User: A histidine, flanked by a proline and a cysteine, sits in the binding site on this anti-anti-sigma factor from Pseudonocardiaceae. How does my minibinder meet that surface?

Target: MSLQVAGGGVVVSLKRAGTTSVLVVRGCVDAEAVPALREAADALVEGAGGAVVDLSDLSFFSSAAVEVLVAVSRRLAARGSRLHLVVSPVVHRVLCREGAEALFELHEFPAEAEEAAGARRDHPVLLSTYRWTAPTAPGEAAARAVTSCV

Starting binder: SNEELSKESKEVGKELLKEIEKEYPEEIKGIDKELVEDLAWWSYYMLKKRSNLSSEELKKKAIEKALKIIKKIKEQ

Modelled complex:
């Protein structure tokens, strides 16, 4: 059951499994959702271990979001790491059109990415949820929220 | 390396697009040619990461996988 598909918007959950951080992104990542993704990505990179971004179950993925992933990749490369992405064919197509696909370790399934990134099998701890909600009526403002769980 | 696999998969995707156009024209009717190519190389890339099959068997399976996705797109 997708939480944000019908209403528009994005939910990004930041989890920690051992030292590996995992962003789980759901909903619609349009250009207006990019700041919420960027905020979550900044938090992801602050973790010391491996990094995973799960983009496998999105209703939409804008090329505008690729810059965020490239920036994360560069920051991880500076410390000798690579970003692991879980992608669908739709997301993969966007990465290819932007010429960015080779910057990442691409995976079809979350378990593959988490294992490759060194995630422990311990129950992951949810750290934060980043939410962006698209306006649903003329004049209605978009909403952003961050909920810390620790 | 991931760069080498990505480059290989792109070249294979171009090859497979031509094969799919020749052998499965009705299956891809109305589907963007670039989308077919992207699905072919995505399928090859993911299968190659999971297996040690020959290039020829991987190409055959990649076509099958890409066509399944296309069929699903055409139904919805």
């Amino acid at each position: 059951m997708s939480l944000q598909v019908a209403g528009g918007g994005v939910v990004v959950s930041l989890k920690r499994a051992g030292t590996t951080s995992v962003l789980v992104v759901r909903g619609c990542v349009d250009a207006e959702a990019v700041p919420a993704l960027r905020e979550a990505a900044d938090a992801l990179v602050e973790g010391a271990g491996g990094a995973v971004v799960d983009l496998s179950d999105l209703s939409f993925f804008s090329s505008a979001a690729v810059e965020v992933l490239v920036a994360v990749s560069r920051r991880l490369a500076a410390r000798g790491s690579r970003l692991h992405l879980v992608v669908s064919p739709v997301v993969h197509r966007v990465l290819c059109r932007e010429g960015a696909e080779a910057l990442f370790e691409l995976h079809e399934f979350p378990a593959e990415a988490e294992e490759a990134a060194g995630a422990r099998r311990d129950h992951p701890v949810l750290l934060s949820t980043y939410r962006w909600t698209a306006p649903t009526a003329p004049g209605e403002a978009a909403a952003r929220a961050v909920t810390s769980c620790v | 390396s991931n760069e080498e696999l990505s480059k290989e998969s792109k070249e294979v995707g171009k090859e497979l697009l031509k094969e799919i156009e020749k052998e499965y024209p009705e299956e891809i009717k109305g589907i963007d040619k670039e989308l077919v190519e992207d699905l072919a190389w995505w399928s090859y890339y993911m299968l190659k990461k999971r297996s040690n099959l020959s290039s020829e068997e991987l190409k055959k399976k990649a076509i099958e996988k890409a066509l399944k996705i296309i069929k699903k797109i055409k139904e919805q």

Expert: All structures and binding effects here are predictions from evaluating modelled interfaces, not measurements. Residues numbered up to 76 in this discussion are the binder's, and higher ones are the target's.

The binder's second helix lays Trp41 and Trp42 against that histidine, His92. On one side, Asp32, Glu34 and Asp38 pair with the target's Arg93 and Arg97. On the other, Arg50 pairs with Glu108 and Glu112. Each candidate is compared with the parent sequence, the best design so far.

User: What do Lys10His, Trp42Leu and Lys49Phe do?

Expert: Together they are computed to be strongly unfavorable. In the parent, Lys10 pairs with Glu101, Trp42 covers Pro89 and His92, and Lys49 hydrogen-bonds to the Leu106 backbone. The candidate has no reliable placement, and no single mutation can be blamed.

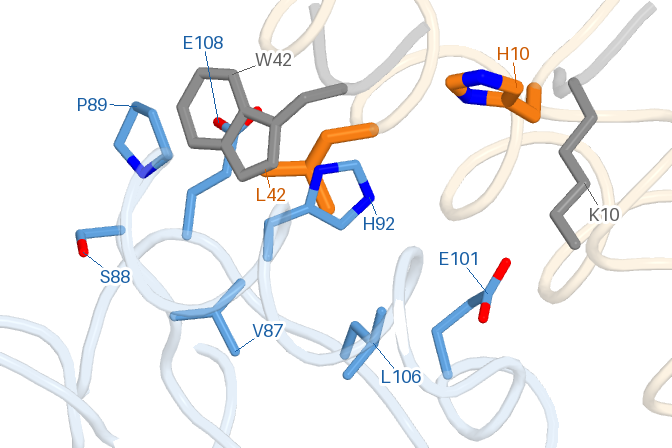
Trp42Leu and Lys10His near Pro89, His92 and Glu101, with old side chains gray, new ones orange and target residues blue. Each close-up shows one of several predicted models, with close polar atoms joined by dashes; the discussion ignores those that don't recur across predictions.

User: How about Ser6Phe, Trp41Asn and Met46His?

Expert: The set is computed to be neutral, so the parent stays. In the first helix, Phe6 trades a hydrogen bond to Glu101 for packing against Glu101, Ala102 and Leu106. Asn41 only grazes His92 and Cys96, while His46 keeps methionine's contacts. Gains and losses may cancel.

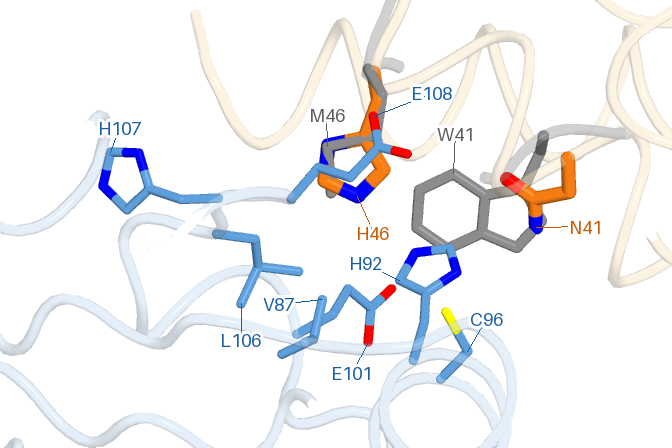
Met46His and Trp41Asn with the target's His92, Cys96, Leu106 and His107.

User: And Arg50Phe alone?

Expert: It is computed to be unfavorable. The binding geometry is uncertain, but phenylalanine cannot replace arginine's salt bridges to Glu108 and Glu112, which suggests this acidic patch wants a positive charge.

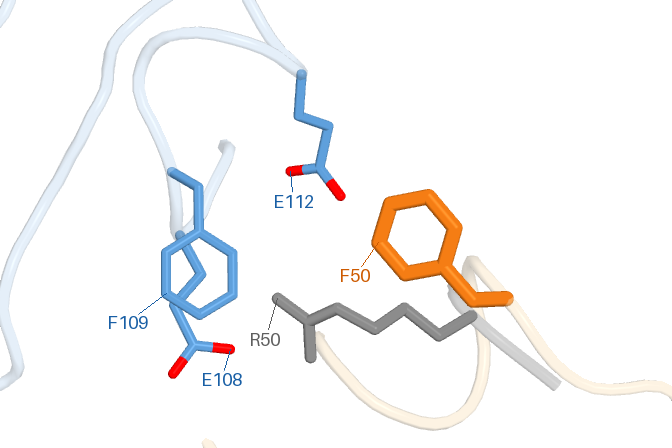
Arg50Phe beside the target's Glu108, Phe109 and Glu112.

User: What about Glu34Tyr with Arg50Trp?

Expert: This pair is computed to be unfavorable, with no dependable bound arrangement. Aromatic rings replace the charged partners of Arg97, Glu108 and Glu112, plausibly weakening both ends of the interface.

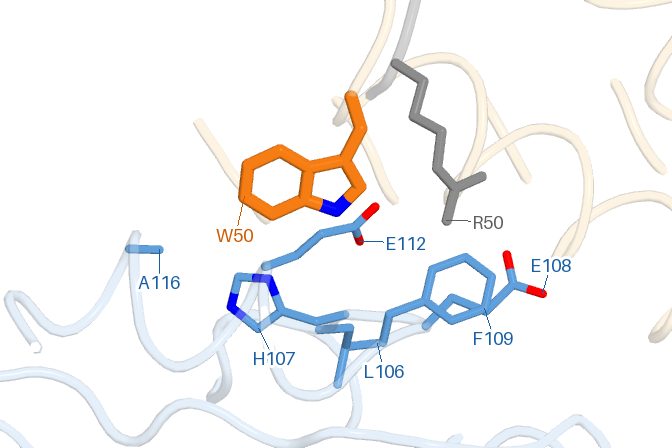
Arg50Trp with the target's Glu108, Phe109 and Glu112.

User: What comes of Asp32Tyr, Glu34Trp and Met46Lys?

Expert: The result is computed to be strongly unfavorable, and the binder's position is unresolved. The mutations remove acids that pair with Arg93 and Arg97, and put a charge where methionine lies against Leu106, His107 and Glu108. Any of these could contribute.

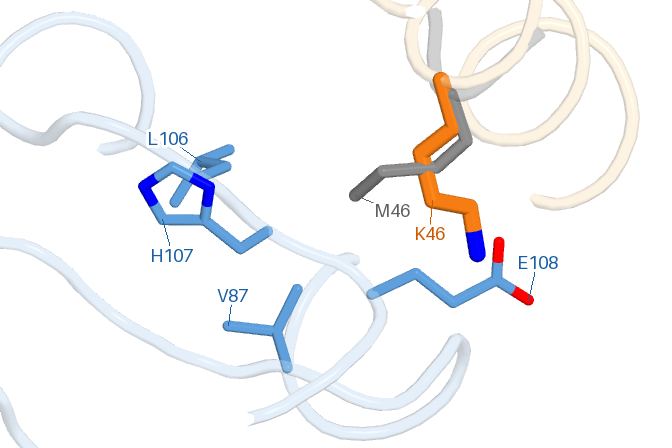
Met46Lys, overlaid on the parent's pose, near Leu106, His107 and Glu108.

User: How do Leu35Arg, Tyr45Phe and Arg50Tyr fare?

Expert: They are computed to be unfavorable. Arg35 still touches Arg93 but brings a like charge close, and Asp38 loses its salt bridge there. Tyr50 exchanges its predecessor's salt bridges for a His107 hydrogen bond and contact with Glu112. Phe45 stays on Leu106, so disrupted charge pairing seems the likelier cause.

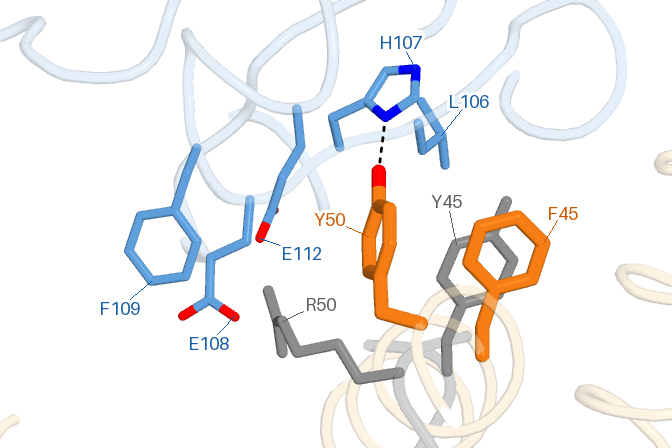
Arg50Tyr and Tyr45Phe with the target's Leu106, His107 and Glu112.

User: Suppose the mutations are Tyr45Arg and Arg50Val.

Expert: That candidate is computed to be strongly unfavorable. No trustworthy complex emerges, but it gives up both the ring resting on Leu106 and the arginine facing Glu108 and Glu112.

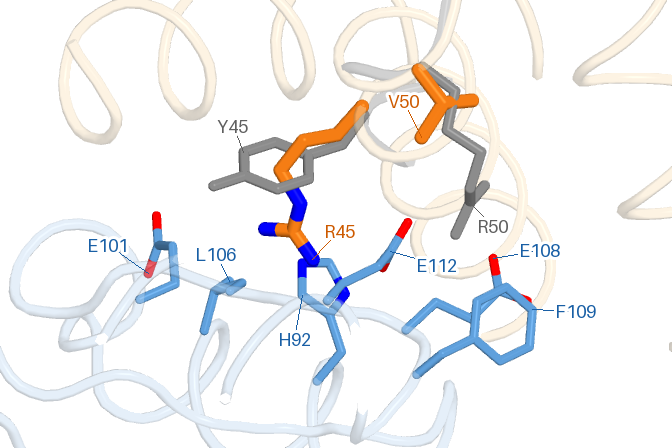
Arg50Val and Tyr45Arg, overlaid on the parent's pose, near Leu106, Glu108 and Glu112.

User: What about Glu34Asp and Tyr45Ile?

Expert: They are computed to make little difference, and the parent stays. The shorter Asp34 loses the Arg97 salt bridge, Ile45 leaves Leu106 and just brushes His92, and Asn2 loses its bond to the Phe104 backbone. The contacts do not explain why these losses are tolerated.

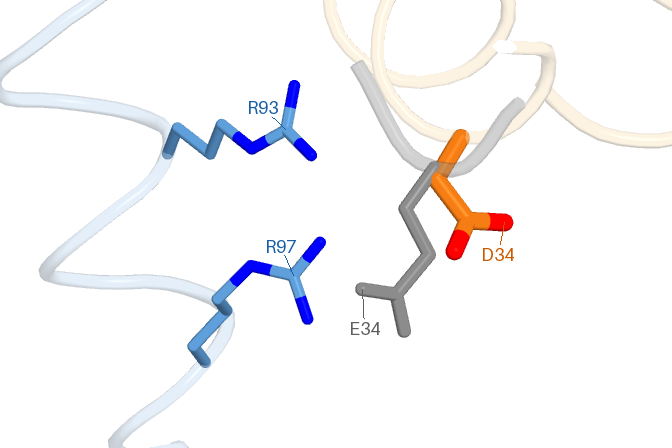
Glu34Asp beside the target's Arg93 and Arg97.

User: And Trp42Tyr alone?

Expert: It is computed to be strongly favorable and enters the parent sequence. Tyrosine keeps the packing on Ser88, Pro89 and His92, leaves Glu108, and both touches Val87 and hydrogen-bonds to its backbone. Elsewhere, Lys10 loses its Glu101 salt bridge. The gain probably comes from a ring that covers this patch while anchoring its hydroxyl.

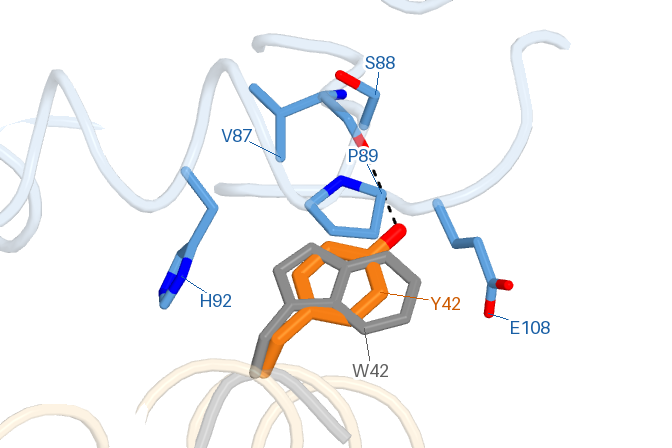
Trp42Tyr with the target's Val87, Ser88, Pro89 and His92.

User: What do Ser6Phe, Glu34Gln and Tyr42Lys do?

Expert: The combination is computed to be strongly unfavorable, without a credible docked position. Lysine lacks the ring that covers Pro89 and His92, a likely cost, although the side chains bonding to Glu101 and Arg97 change too.

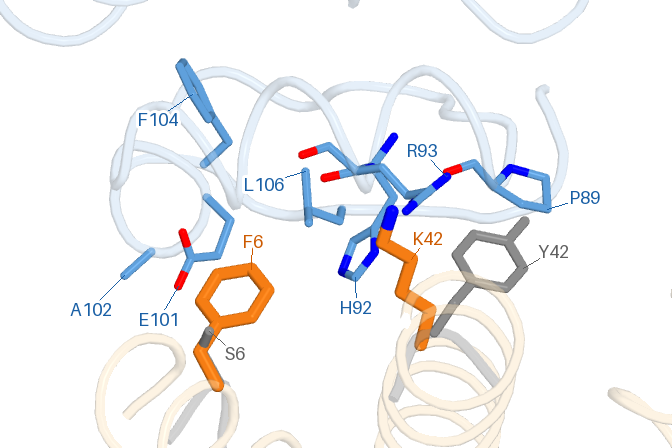
Tyr42Lys and Ser6Phe, overlaid on the parent's pose, near Pro89, His92 and Glu101.

User: How about Asn2Thr with Tyr42Phe?

Expert: This is computed to be unfavorable. Phe42 still meets Pro89 and His92 but has no hydroxyl for Val87. Thr2 rests against Arg82 and Glu105 instead of bonding to the Ala102 and Phe104 backbone. Ser6 also loses its Glu101 bond, and new polar contacts from Lys10, Tyr45 and Lys49 evidently do not compensate. This fits a role for the hydroxyl without isolating it.

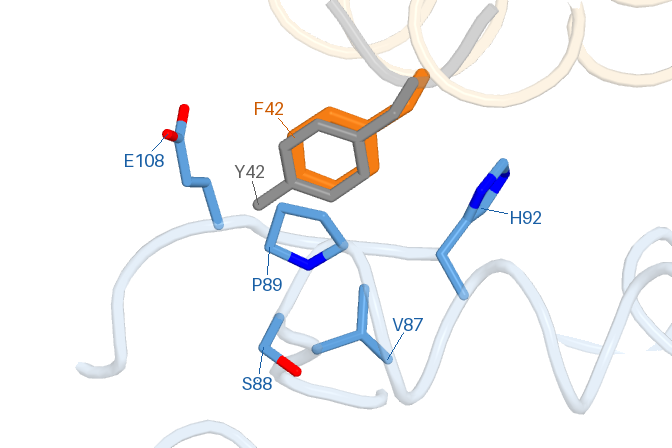
Tyr42Phe with the target's Val87, Pro89 and His92.

User: What follows from Tyr45Val, Lys49Ser and Arg50Lys?

Expert: Their effect is computed to be strongly unfavorable. Lys50 preserves the salt bridges to Glu108 and Glu112, but Val45 loses Leu106, and Ser49 loses the Glu105 salt bridge that Lys49 makes in this parent. Asn2's backbone bonds and Glu34's pairing with Arg97 also disappear. Shortening positions 45 and 49 is the more plausible cause.

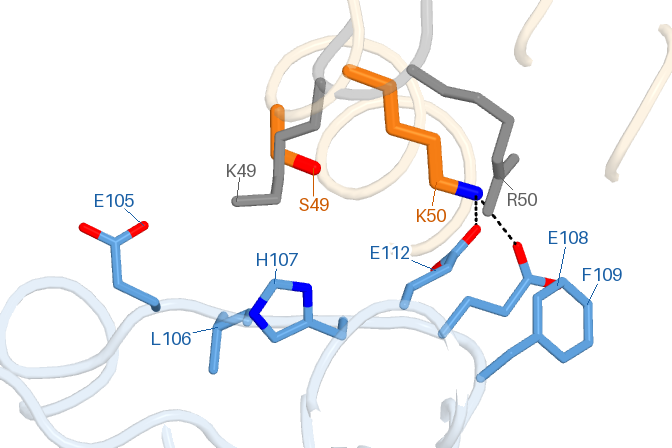
Arg50Lys and Lys49Ser with the target's Glu105, Leu106, Glu108 and Glu112.

User: And Glu34Ser with Ala62Ser?

Expert: The pair is computed to be favorable, and both carry forward. Ser34 hydrogen-bonds to Arg93 in place of the Arg97 salt bridge, and Tyr45 gains a bond to the Leu106 backbone. Position 62, in the third helix, has no persistent target contact before or after, though an indirect contribution is possible.

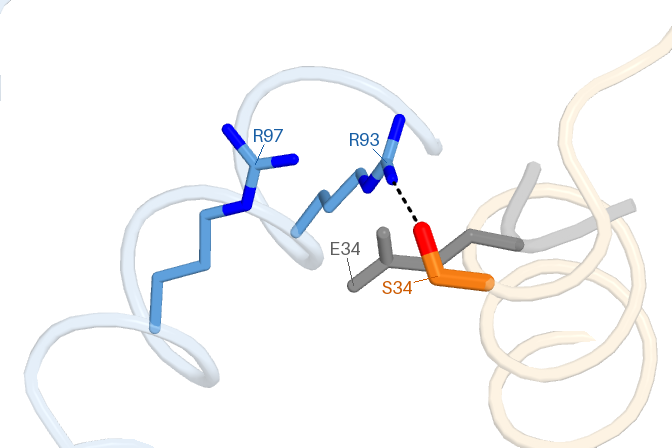
Glu34Ser beside the target's Arg93 and Arg97.

User: How do Leu35Tyr, Tyr42Ala and Lys65Arg fare?

Expert: They are computed to be strongly unfavorable, leaving the complex poorly defined. Alanine cannot supply tyrosine's packing or its Val87 bond. That is the leading suspect, but Leu35's fit against Arg93 and Lys65's pairing with Glu108 may also be disturbed.

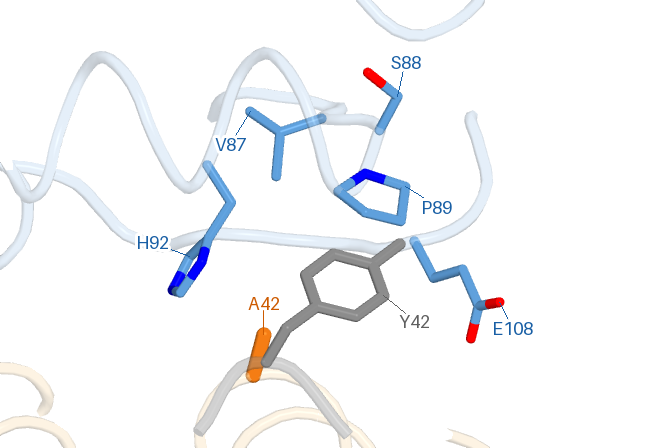
Tyr42Ala, overlaid on the parent's pose, near Val87, Pro89 and His92.

User: What about Val12Ala, Trp41Arg and Ser51Tyr?

Expert: Together they are computed to be favorable, and all join the parent sequence. Arg41 keeps tryptophan's packing on His92 and Cys96 and turns the Glu101 contact into a salt bridge. Asn2 gains a bond to Glu105 and now packs against Ala102 rather than bonding to it. Tyr45 gains contact with Glu101 but loses its Leu106 backbone bond, and Asp32 loses Arg93. Positions 12 and 51 make no lasting target contact, so Arg41 is the likeliest contributor, though it is not tested alone.

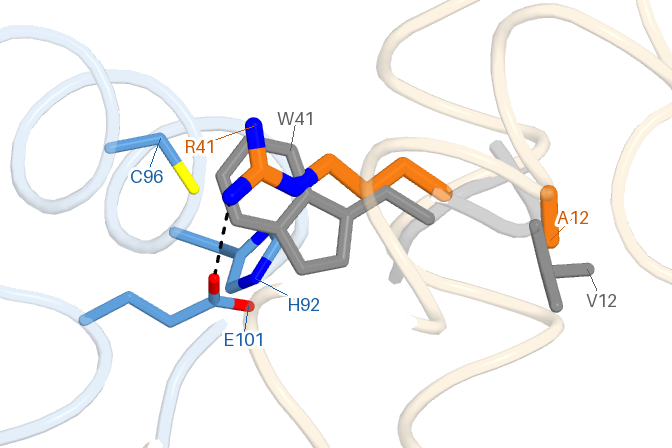
Trp41Arg and Val12Ala with the target's His92, Cys96 and Glu101.

User: And Ser34Gln?

Expert: It is computed to be neutral, so Ser34 stays. Glutamine only skims Arg93, losing the hydrogen bond, and Ile69 loses contact with Pro89. That bond therefore seems dispensable.

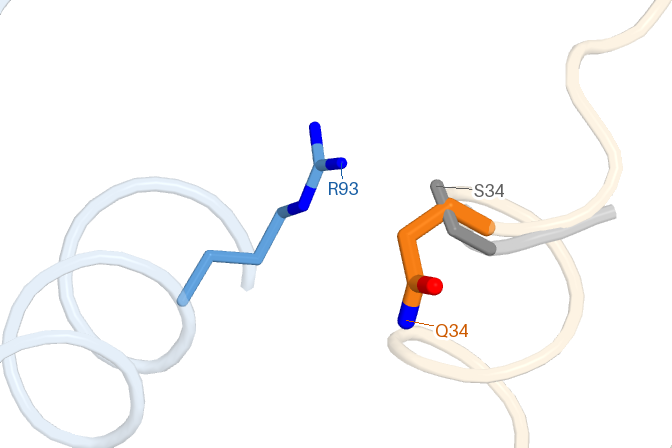
Ser34Gln beside the target's Arg93.

User: Which design is best overall, and what does this target want?

Expert: The best carries Val12Ala, Glu34Ser, Trp41Arg, Trp42Tyr, Ser51Tyr and Ala62Ser. Against the start it is computed to be strongly favorable, with a confidently modelled interface.

Final binder: SNEELSKESKEAGKELLKEIEKEYPEEIKGIDKSLVEDLARYSYYMLKKRYNLSSEELKKKSIEKALKIIKKIKEQ

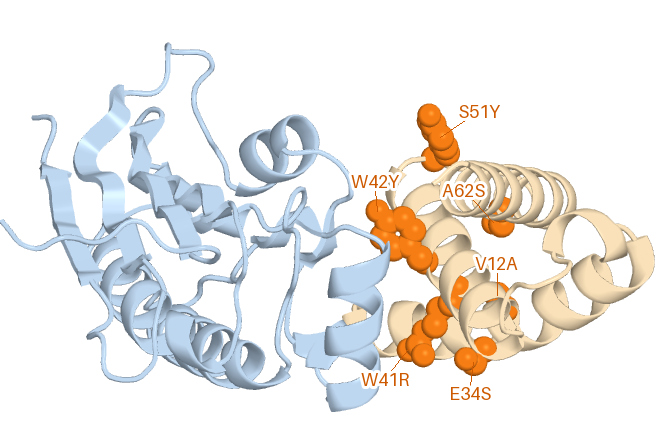
The whole complex, with the target pale blue, the binder pale orange and side chains differing from the start as orange spheres.

The predictions favor an interface carried by the binder's second helix. The clearest preferences are tyrosine at 42, covering Pro89 and His92 while bonding to the Val87 backbone, and a positive side chain, here arginine, at 50 facing Glu108 and Glu112. With less certainty, they favor arginine at 41 to pack on His92 and Cys96 and reach Glu101, and side chains at 45 and 49 long enough to reach Leu106 and Glu105.

Around these, the best design keeps Leu35 and Asp38 against Arg93, Met46 along Leu106 and His107, and polar contacts from Asn2, Ser6 and Lys65. Position 34 appears to accept several polar residues. The predictions argue against aromatic residues at 50 and, from combined mutations only, against removing the ring at 42, shortening 45 and 49 together, or placing a positive charge beside Arg93.